# An antibody Fv against a Phycisphaerales nucleotidyltransferase domain-containing protein

Target sequence: MPADAPSSESIAAFCKRWGIRELWLFGSLARGDSTPGSDADVLAIFEPDATTSTWDWPEMTDELAAIFGRPVDLLSAGVLRNPFRRESIMASRRVLYAA

Starting Fv, each chain numbered sequentially: VH: EVKLHQSGAELVNPGASVKISCKAPGYTSTNYVMEWVKQRPGHGLEWIGEILLSLGITNYNEKFKDKATFTADTSSNTAYMQLSSLTSDDSAVYYCAKEHFNYWGQGTTVTVSS VL: DIELTQSPSSMYASLGERVTITCKASQDIDGYLNWFQQKPGKSPKTLIYHTSNLADGVPSRFSGSGSGQDYSLIISSLEFEDMGIYYCLQDYGDTLTFGGGTKLELK

In silico complex, binder last:
């Protein structure tokens, strides 16, 4: 499935369902240098009062994969503590949803 | 060399709030994560949470979610932690640490009077 | 949360002795285990990051090892300046957790 953008309506509905304040795309898809086999790299920043847990992670990931039409690597904001990962993510990120 | 400077010791009444500052050198980038750590006498270290200064993105330990609030002032390269509704259990030394604990502040002692 | 159990909680050791401190995680943490030293009245100092990498300025008598759930800090030949409290920290999960600490005292 080449470069079809997920609908903003699907992304917004997903984020509202799971209590996500911001959703970022990063990595090869965000840079525009992906291959057909590339995962979508996505980072979620949750609302302070969100009740989402690690038990929800497989379901969220599968829903996003359906929205993107490809596998998704879903990360939390905690990865930003690593300075190398943070620099890489910030350099390529595109904000898909912001509440 | 990065040196972090924390605000001075606080003696406060129960139920009050306190705000601790942690300043990095102004010449360094604000695109970093500041960690906050609690240490009570005779207890070990507890991670309170963290803030990415440039974007204000926070991640809290659930245990401290209703106790601590992180803010930052990027123009002064300073992170803040406010502790609210203080009780004697909040009496501790509080540390900030920068860039995955590579640089630590000197610690701020908070004493909640009885 | 990922719990870390350090052993022993305290110990006495002699100069020149080999010292081993262990840290057991409640789940596989894929090597995301760090070690810190804290001397009385001082801030903690990073010794080892990601299982076995020595932080800058740390003497080569310190080493770390482990995998999965089981990790160790080793001081090959104890020196007087090594007295203090040692903590492990996991950064595999979103919530960081420290071990309970190991107090190392000269015998």
């Amino acid at each position: 499935m080449p470069a079809d953008a997920p609908s903003s309506e699907s992304i917004a509905a997903f984020c509202k369902r799971w209590g996500i304040r911001e959703l970022w795309l990063f990595g090869s898809l965000a840079r525009g240098d992906s291959t057909p086999g590339s995962d979508a790299d996505v980072l979620a920043i949750f609302e302070p009062d969100a009740t989402t847990s690690t038990w929800d992670w497989p379901e969220m990931t599968d829903e996003l994969a359906a929205i993107f039409g490809r596998p998704v690597d879903l990360l939390s904001a905690g990865v930003l503590r690593n300075p190398f990962r943070r620099e890489s993510i910030m350099a390529s990120r595109r904000v898909l949803y912001a509440a | 060399e990065v040196k972090l400077h924390q605000s001075g010791a606080e003696l406060v009444n129960p139920g009050a709030s306190v705000k601790i500052s942690c300043k990095a050198p102004g010449y360094t980038s604000t695109n970093y994560v500041m960690e906050w750590v609690k240490q009570r006498p005779g207890h070990g270290l507890e991670w309170i949470g963290e803030i990415l200064l440039s974007l204000g993105i926070t991640n809290y330990n659930e245990k401290f979610k209703d106790k601590a609030t992180f803010t930052a002032d990027t123009s002064s390269n300073t992170a803040y932690m406010q502790l609210s509704s203080l009780t004697s259990d909040d009496s501790a030394v509080y540390y900030c640490a920068k860039e995955h604990f590579n640089y630590w502040g000197q610690g701020t002692t908070v004493t909640v009077s009885s | 949360d990922i719990e870390l159990t350090q052993s022993p909680s305290s110990m006495y050791a002699s100069l020149g002795e080999r010292v081993t401190i262990t840290c057991k995680a409640s789940q596989d943490i894929d090597g995301y285990l760090n070690w810190f030293q804290q001397k009385p009245g001082k801030s903690p100092k990073t010794l080892i990051y990601h299982t076995s990498n020595l932080a800058d300025g740390v003497p080569s008598r310190f080493s770390g090892s482990g995998s999965g759930q089981d990790y160790s800090l080793i001081i090959s030949s104890l020196e007087f300046e090594d007295m203090g409290i040692y903590y492990c920290l996991q950064d595999y999960g979103d919530t960081l957790t420290f071990g309970g600490g190991t107090k190392l005292e000269l015998k």

None of these antibodies was made or assayed; all structures and binding effects were computed.

## The surroundings of target Arg81

In the heavy Val33 to Trp variant, the predicted hold on the target was far weaker than the starting design's. The valine, in CDR-H1, had packed against target Arg81, and the variant had no reliable pose. The large indole may not have fitted among the neighbours it had in this design.

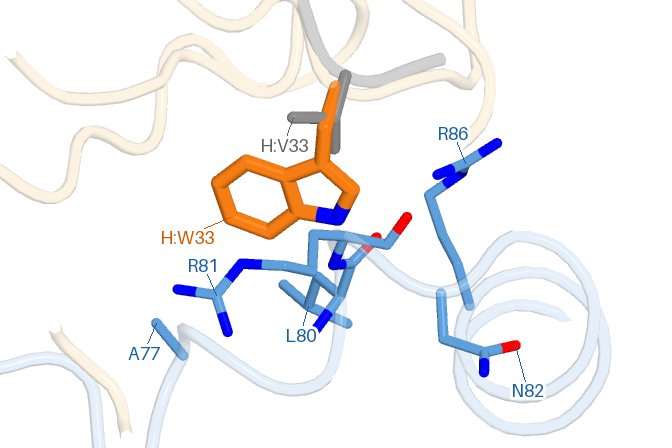
Heavy Val33 to Trp overlaid on the earlier pose near target Leu80, Arg81 and Arg86, with the old side chain gray, the new one orange and target residues blue. Dashes in these pictures mark polar contacts in a single prediction; some don't hold up in repeat predictions, and the text doesn't count them.

For heavy Tyr32 to Phe with light Asp91 to Gly, the computed change in binding was a large decrease. The original residues had only grazed target Arg86 and Arg81, respectively. Such marginal contacts did not explain why the variant could not be placed with confidence.

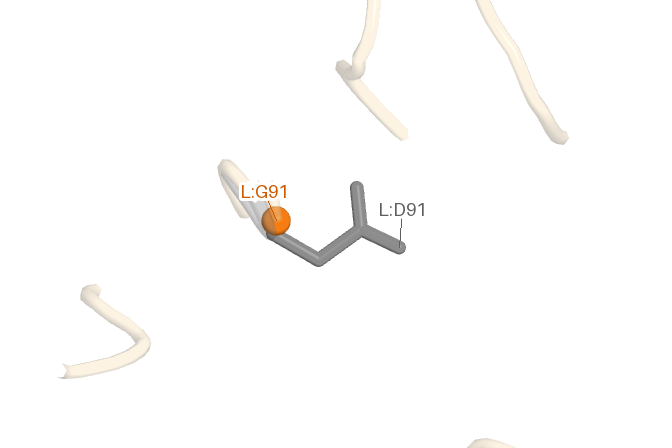
Light Asp91 to Gly overlaid on the earlier pose, with no target residue near enough to draw.

With heavy Glu50 changed to Asp, the modelled complex weakened. This CDR-H2 glutamate had packed against target Arg81 and formed a salt bridge with it, and no dependable pose emerged for its replacement. Aspartate kept the charge but was one carbon shorter, perhaps too short in this setting.

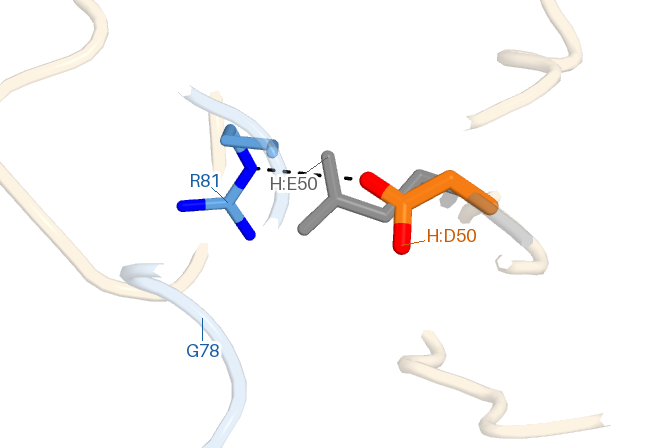
Heavy Glu50 to Asp beside target Gly78 and Arg81.

The mutant combining heavy Val33 to Tyr and heavy Glu50 to Trp was expected to bind far less avidly than the incumbent, still the starting design. Both original residues had contacted target Arg81, and the new pose was uncertain. Two added aromatics plausibly crowded the arginine while depriving it of an acidic partner.

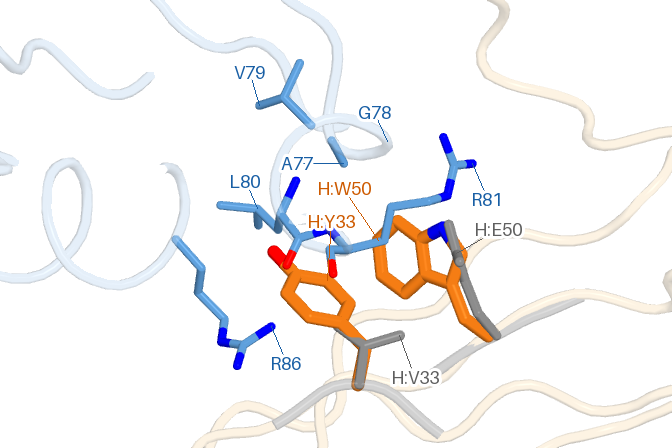
Heavy Val33 to Tyr and Glu50 to Trp overlaid on the earlier pose around target Gly78, Leu80 and Arg81.

For heavy Glu50 to Asp, Gly56 to His and His100 to Met together, the model indicated improved binding, and this variant became the incumbent. Heavy Asp50 kept the salt bridge to target Arg81, heavy Glu35 added another, and heavy Met100 packed on the arginine as the histidine had. Heavy His56 made a backbone hydrogen bond to target Arg21, where glycine had had no steady contact, while light Gly93 lost its backbone bond to Arg81. Since the aspartate had fared worse alone, its companions apparently mattered, though their shares could not be separated.

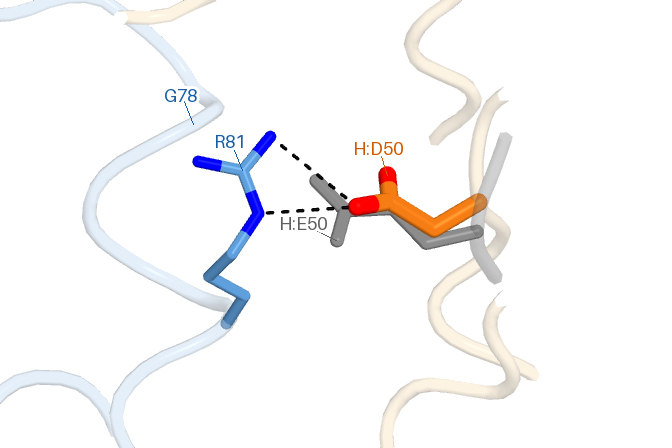
Heavy Glu50 to Asp with target Gly78 and Arg81.

## Target Arg86 and the Ala77–Gly78 patch

In the heavy Glu99 to Gln variant, the predicted grip on the target was much weaker. The CDR-H3 glutamate had formed a salt bridge with target Arg86, whereas glutamine held no steady contact. The two are nearly the same size, which pointed to the negative charge as the important feature.

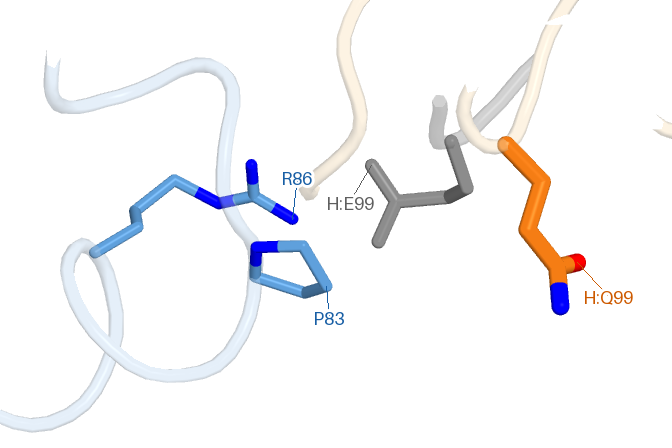
Heavy Glu99 to Gln near target Pro83 and Arg86.

For heavy Asn59 to Phe with light Gly93 to Asp, computed binding increased, and both were carried forward. The asparagine had only brushed target Ala77, Gly78 and Arg81, but phenylalanine packed on Ala77 and Gly78, small helical residues that leave room for a flat ring. Light 93 remained in marginal contact with Arg81. The ring was thus the likelier contributor, though it was not tested alone. The gain came despite loss of the heavy Glu35 salt bridge and of packing by heavy Leu52 on target Arg86 and heavy Ile57 on target Trp24.

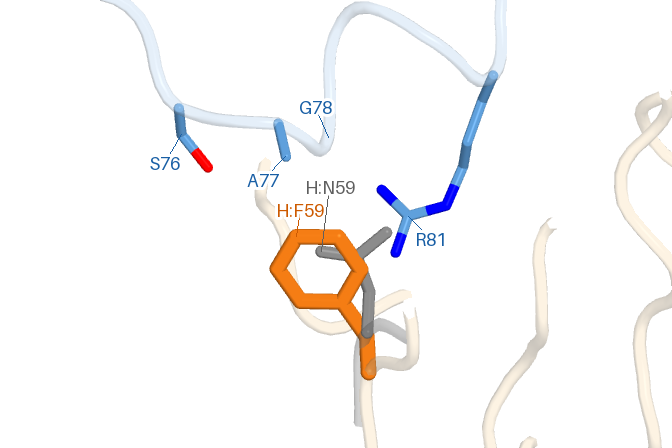
Heavy Asn59 to Phe beside target Ser76, Ala77, Gly78 and Arg81.

When heavy Phe59 reverted to Asn and heavy Glu99 went to Asp, the modelled complex weakened sharply. Packing on target Ala77 and Gly78 faded, and the aspartate made no steady contact, suggesting that target Arg86 required glutamate's reach as well as its charge. Heavy Glu35 regained its bridge to target Arg81, but heavy Leu52 lost contact with target Leu80. Either substitution could have contributed to the drop.

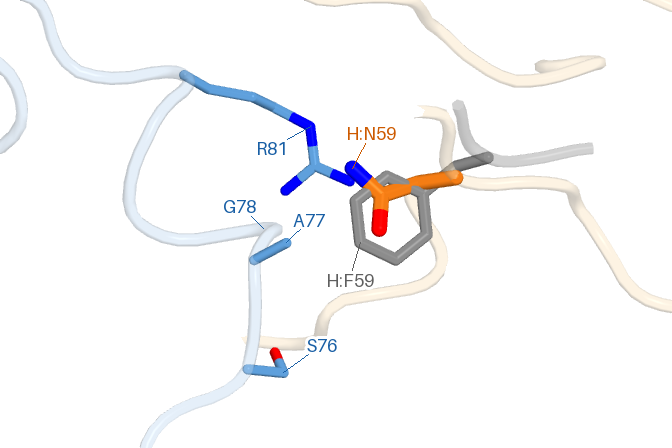
Heavy Phe59 to Asn beside target Ser76, Ala77, Gly78 and Arg81.

## Target Trp24, Met90 and the Leu80–Arg81 stretch

The mutant carrying heavy Leu55 to Pro and light Leu96 to Val was expected to bind much less avidly than the incumbent. Proline still packed on target Trp24 and Met90 but lost the leucine's backbone hydrogen bond to target Arg21, possibly by constraining CDR-H2. Valine still packed on target Arg81, although heavy Val33 no longer did. New contacts from heavy Glu35 and light Asp93 to Arg81, and from heavy Met100 to target Asn82, evidently did not compensate.

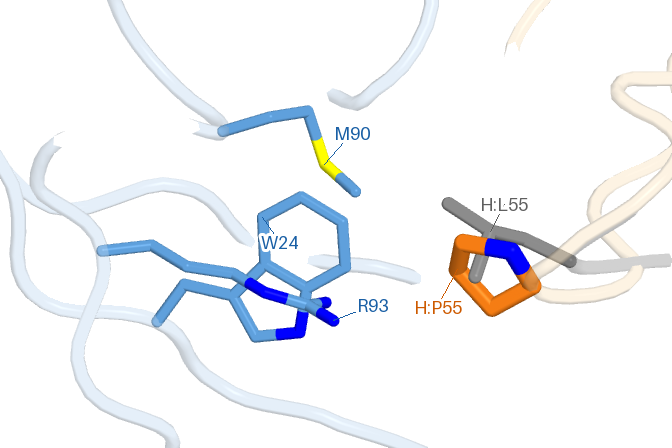
Heavy Leu55 to Pro near target Trp24, Met90 and Arg93.

For heavy Val33 to Trp on the current incumbent, the model indicated improved binding, and the substitution was kept. Valine had packed only on target Arg81; tryptophan packed on both Leu80 and Arg81 and hydrogen-bonded to the Leu80 backbone, a role suited to its indole NH. Heavy Leu52 shifted from Leu80 to target Arg86, and heavy Phe59 gained packing on Arg81. The same substitution had been strongly unfavourable in the starting design, so the intervening changes, perhaps the shorter heavy Asp50, seemed to have made room for it.

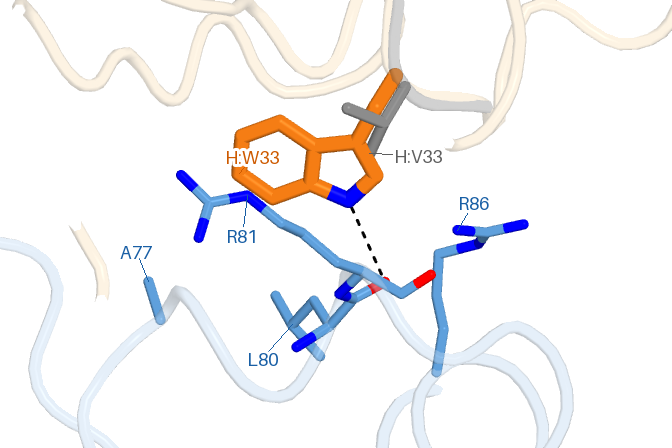
Heavy Val33 to Trp among target Ala77, Leu80, Arg81 and Arg86.

In the variant with heavy Asn31 to Gln, heavy Leu55 to Arg and light Asp94 to His, the predicted hold was far weaker. No trustworthy pose remained. Heavy Asn31 had made a backbone hydrogen bond to target Arg86, and light Asp94 had bonded to target Ser76 and, through a backbone bond, to Arg81. Losing that aspartate may have hurt, as may placing a charge against nonpolar target Trp24 and Met90.

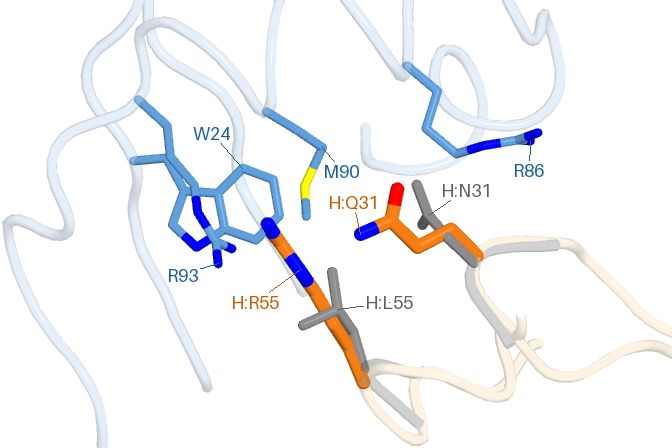
Heavy Leu55 to Arg and Asn31 to Gln overlaid on the earlier pose near target Trp24, Arg86, Met90 and Arg93.

For heavy Leu55 to Val, Ile57 to Val and Phe59 to Asn, computed binding fell steeply. The original side chains had covered target Trp24 and Met90, Ile45, and Ala77, Gly78 and Arg81, respectively. The variant could not be reliably placed, probably because shrinking all three removed too much nonpolar surface from CDR-H2.

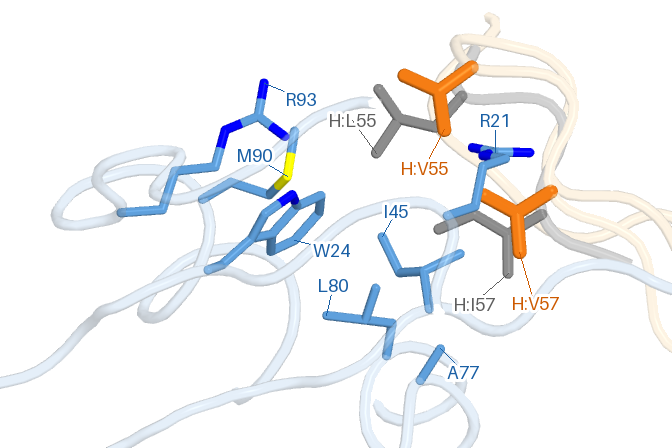
Heavy Leu55 to Val and Ile57 to Val overlaid on the earlier pose near target Trp24, Ile45 and Met90.

With heavy Leu55 to Arg, heavy Glu99 to Trp and light Leu96 to Asp, the modelled complex weakened greatly. Its pose was again unresolved. The substitutions removed the acidic partner of target Arg86 and put charges where leucines had packed on target Trp24, Met90 and Arg81. Any of these could have been costly.

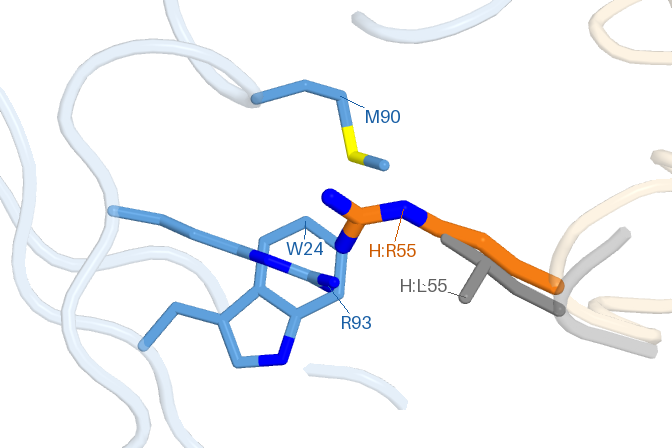
Heavy Leu55 to Arg overlaid on the earlier pose near target Trp24, Met90 and Arg93.

## The rim near target Arg86 and Pro48

The heavy Asn31 to Gly mutant was expected to bind about as well as the incumbent, which was retained. Glycine preserved the backbone hydrogen bond to target Arg86, suggesting that the side chain was dispensable. Heavy Leu52 lost its packing on Arg86 at no clear cost.

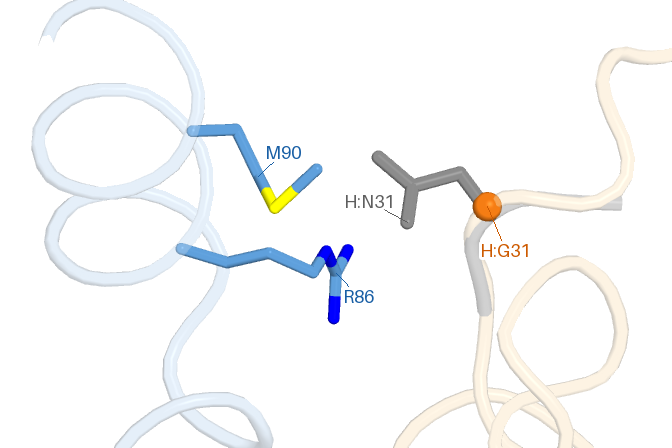
Heavy Asn31 to Gly near target Arg86 and Met90.

For heavy Thr58 to Leu, the model indicated essentially unaltered binding, and the substitution was not kept. Both residues only skimmed target Pro48, so the extra nonpolar bulk apparently found little to cover.

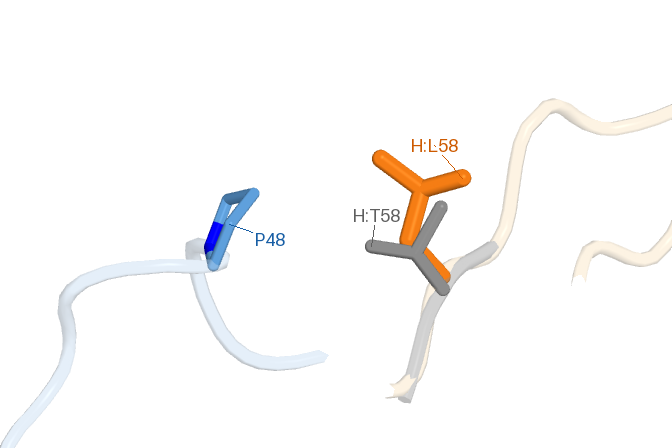
Heavy Thr58 to Leu beside target Pro48.

## What the predictions favoured

The best design carried heavy Trp33, Asp50, His56, Phe59 and Met100, with light Asp93. It had a confidently modelled interface and was predicted to bind far better than the starting design.

Final sequence: VH: EVKLHQSGAELVNPGASVKISCKAPGYTSTNYWMEWVKQRPGHGLEWIGDILLSLHITFYNEKFKDKATFTADTSSNTAYMQLSSLTSDDSAVYYCAKEMFNYWGQGTTVTVSS VL: DIELTQSPSSMYASLGERVTITCKASQDIDGYLNWFQQKPGKSPKTLIYHTSNLADGVPSRFSGSGSGQDYSLIISSLEFEDMGIYYCLQDYDDTLTFGGGTKLELK

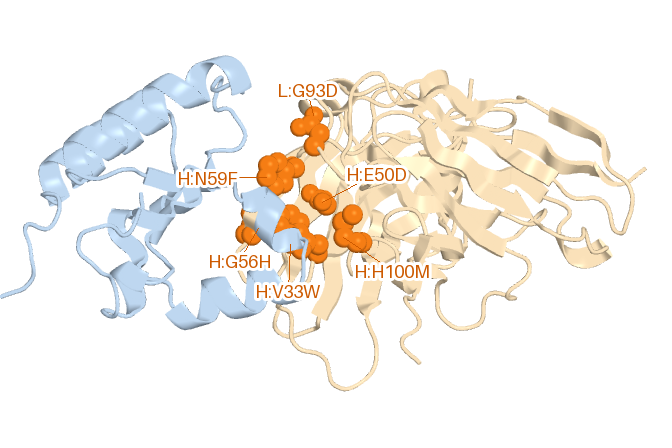
The whole final complex, with the target pale blue, the binder pale orange and side chains that differ from the start as orange spheres.

The predictions favoured a binder built around two target arginines. Arg81 was met by an acid at heavy 50 and enclosed by heavy Trp33, Phe59 and Met100 and light Leu96, while light Asp94 hydrogen-bonded to it and to target Ser76. Arg86 called for glutamate at heavy 99, with packing from heavy Leu52 and a backbone bond from heavy 31.

Elsewhere, the models favoured sizeable nonpolar side chains in CDR-H2: leucine at heavy 55 on target Trp24 and Met90, isoleucine at heavy 57 on target Ile45, and an aromatic ring at heavy 59 over target Ala77 and Gly78. Hydrogen bonds from heavy 55 and 56 to target Arg21, and from heavy Lys65 to the target Pro48 backbone, completed the interface. Heavy 31 and 58 each tolerated the single substitution tried.

The clearest thing to avoid was removing the charge at heavy 99. Shortening that residue, shrinking the CDR-H2 side chains, or putting proline or arginine at heavy 55 also looked unfavourable, though only in combined variants. Heavy Trp33 and Asp50 were each disfavoured alone in the starting design, so they were best adopted together with the substitutions that accompanied them.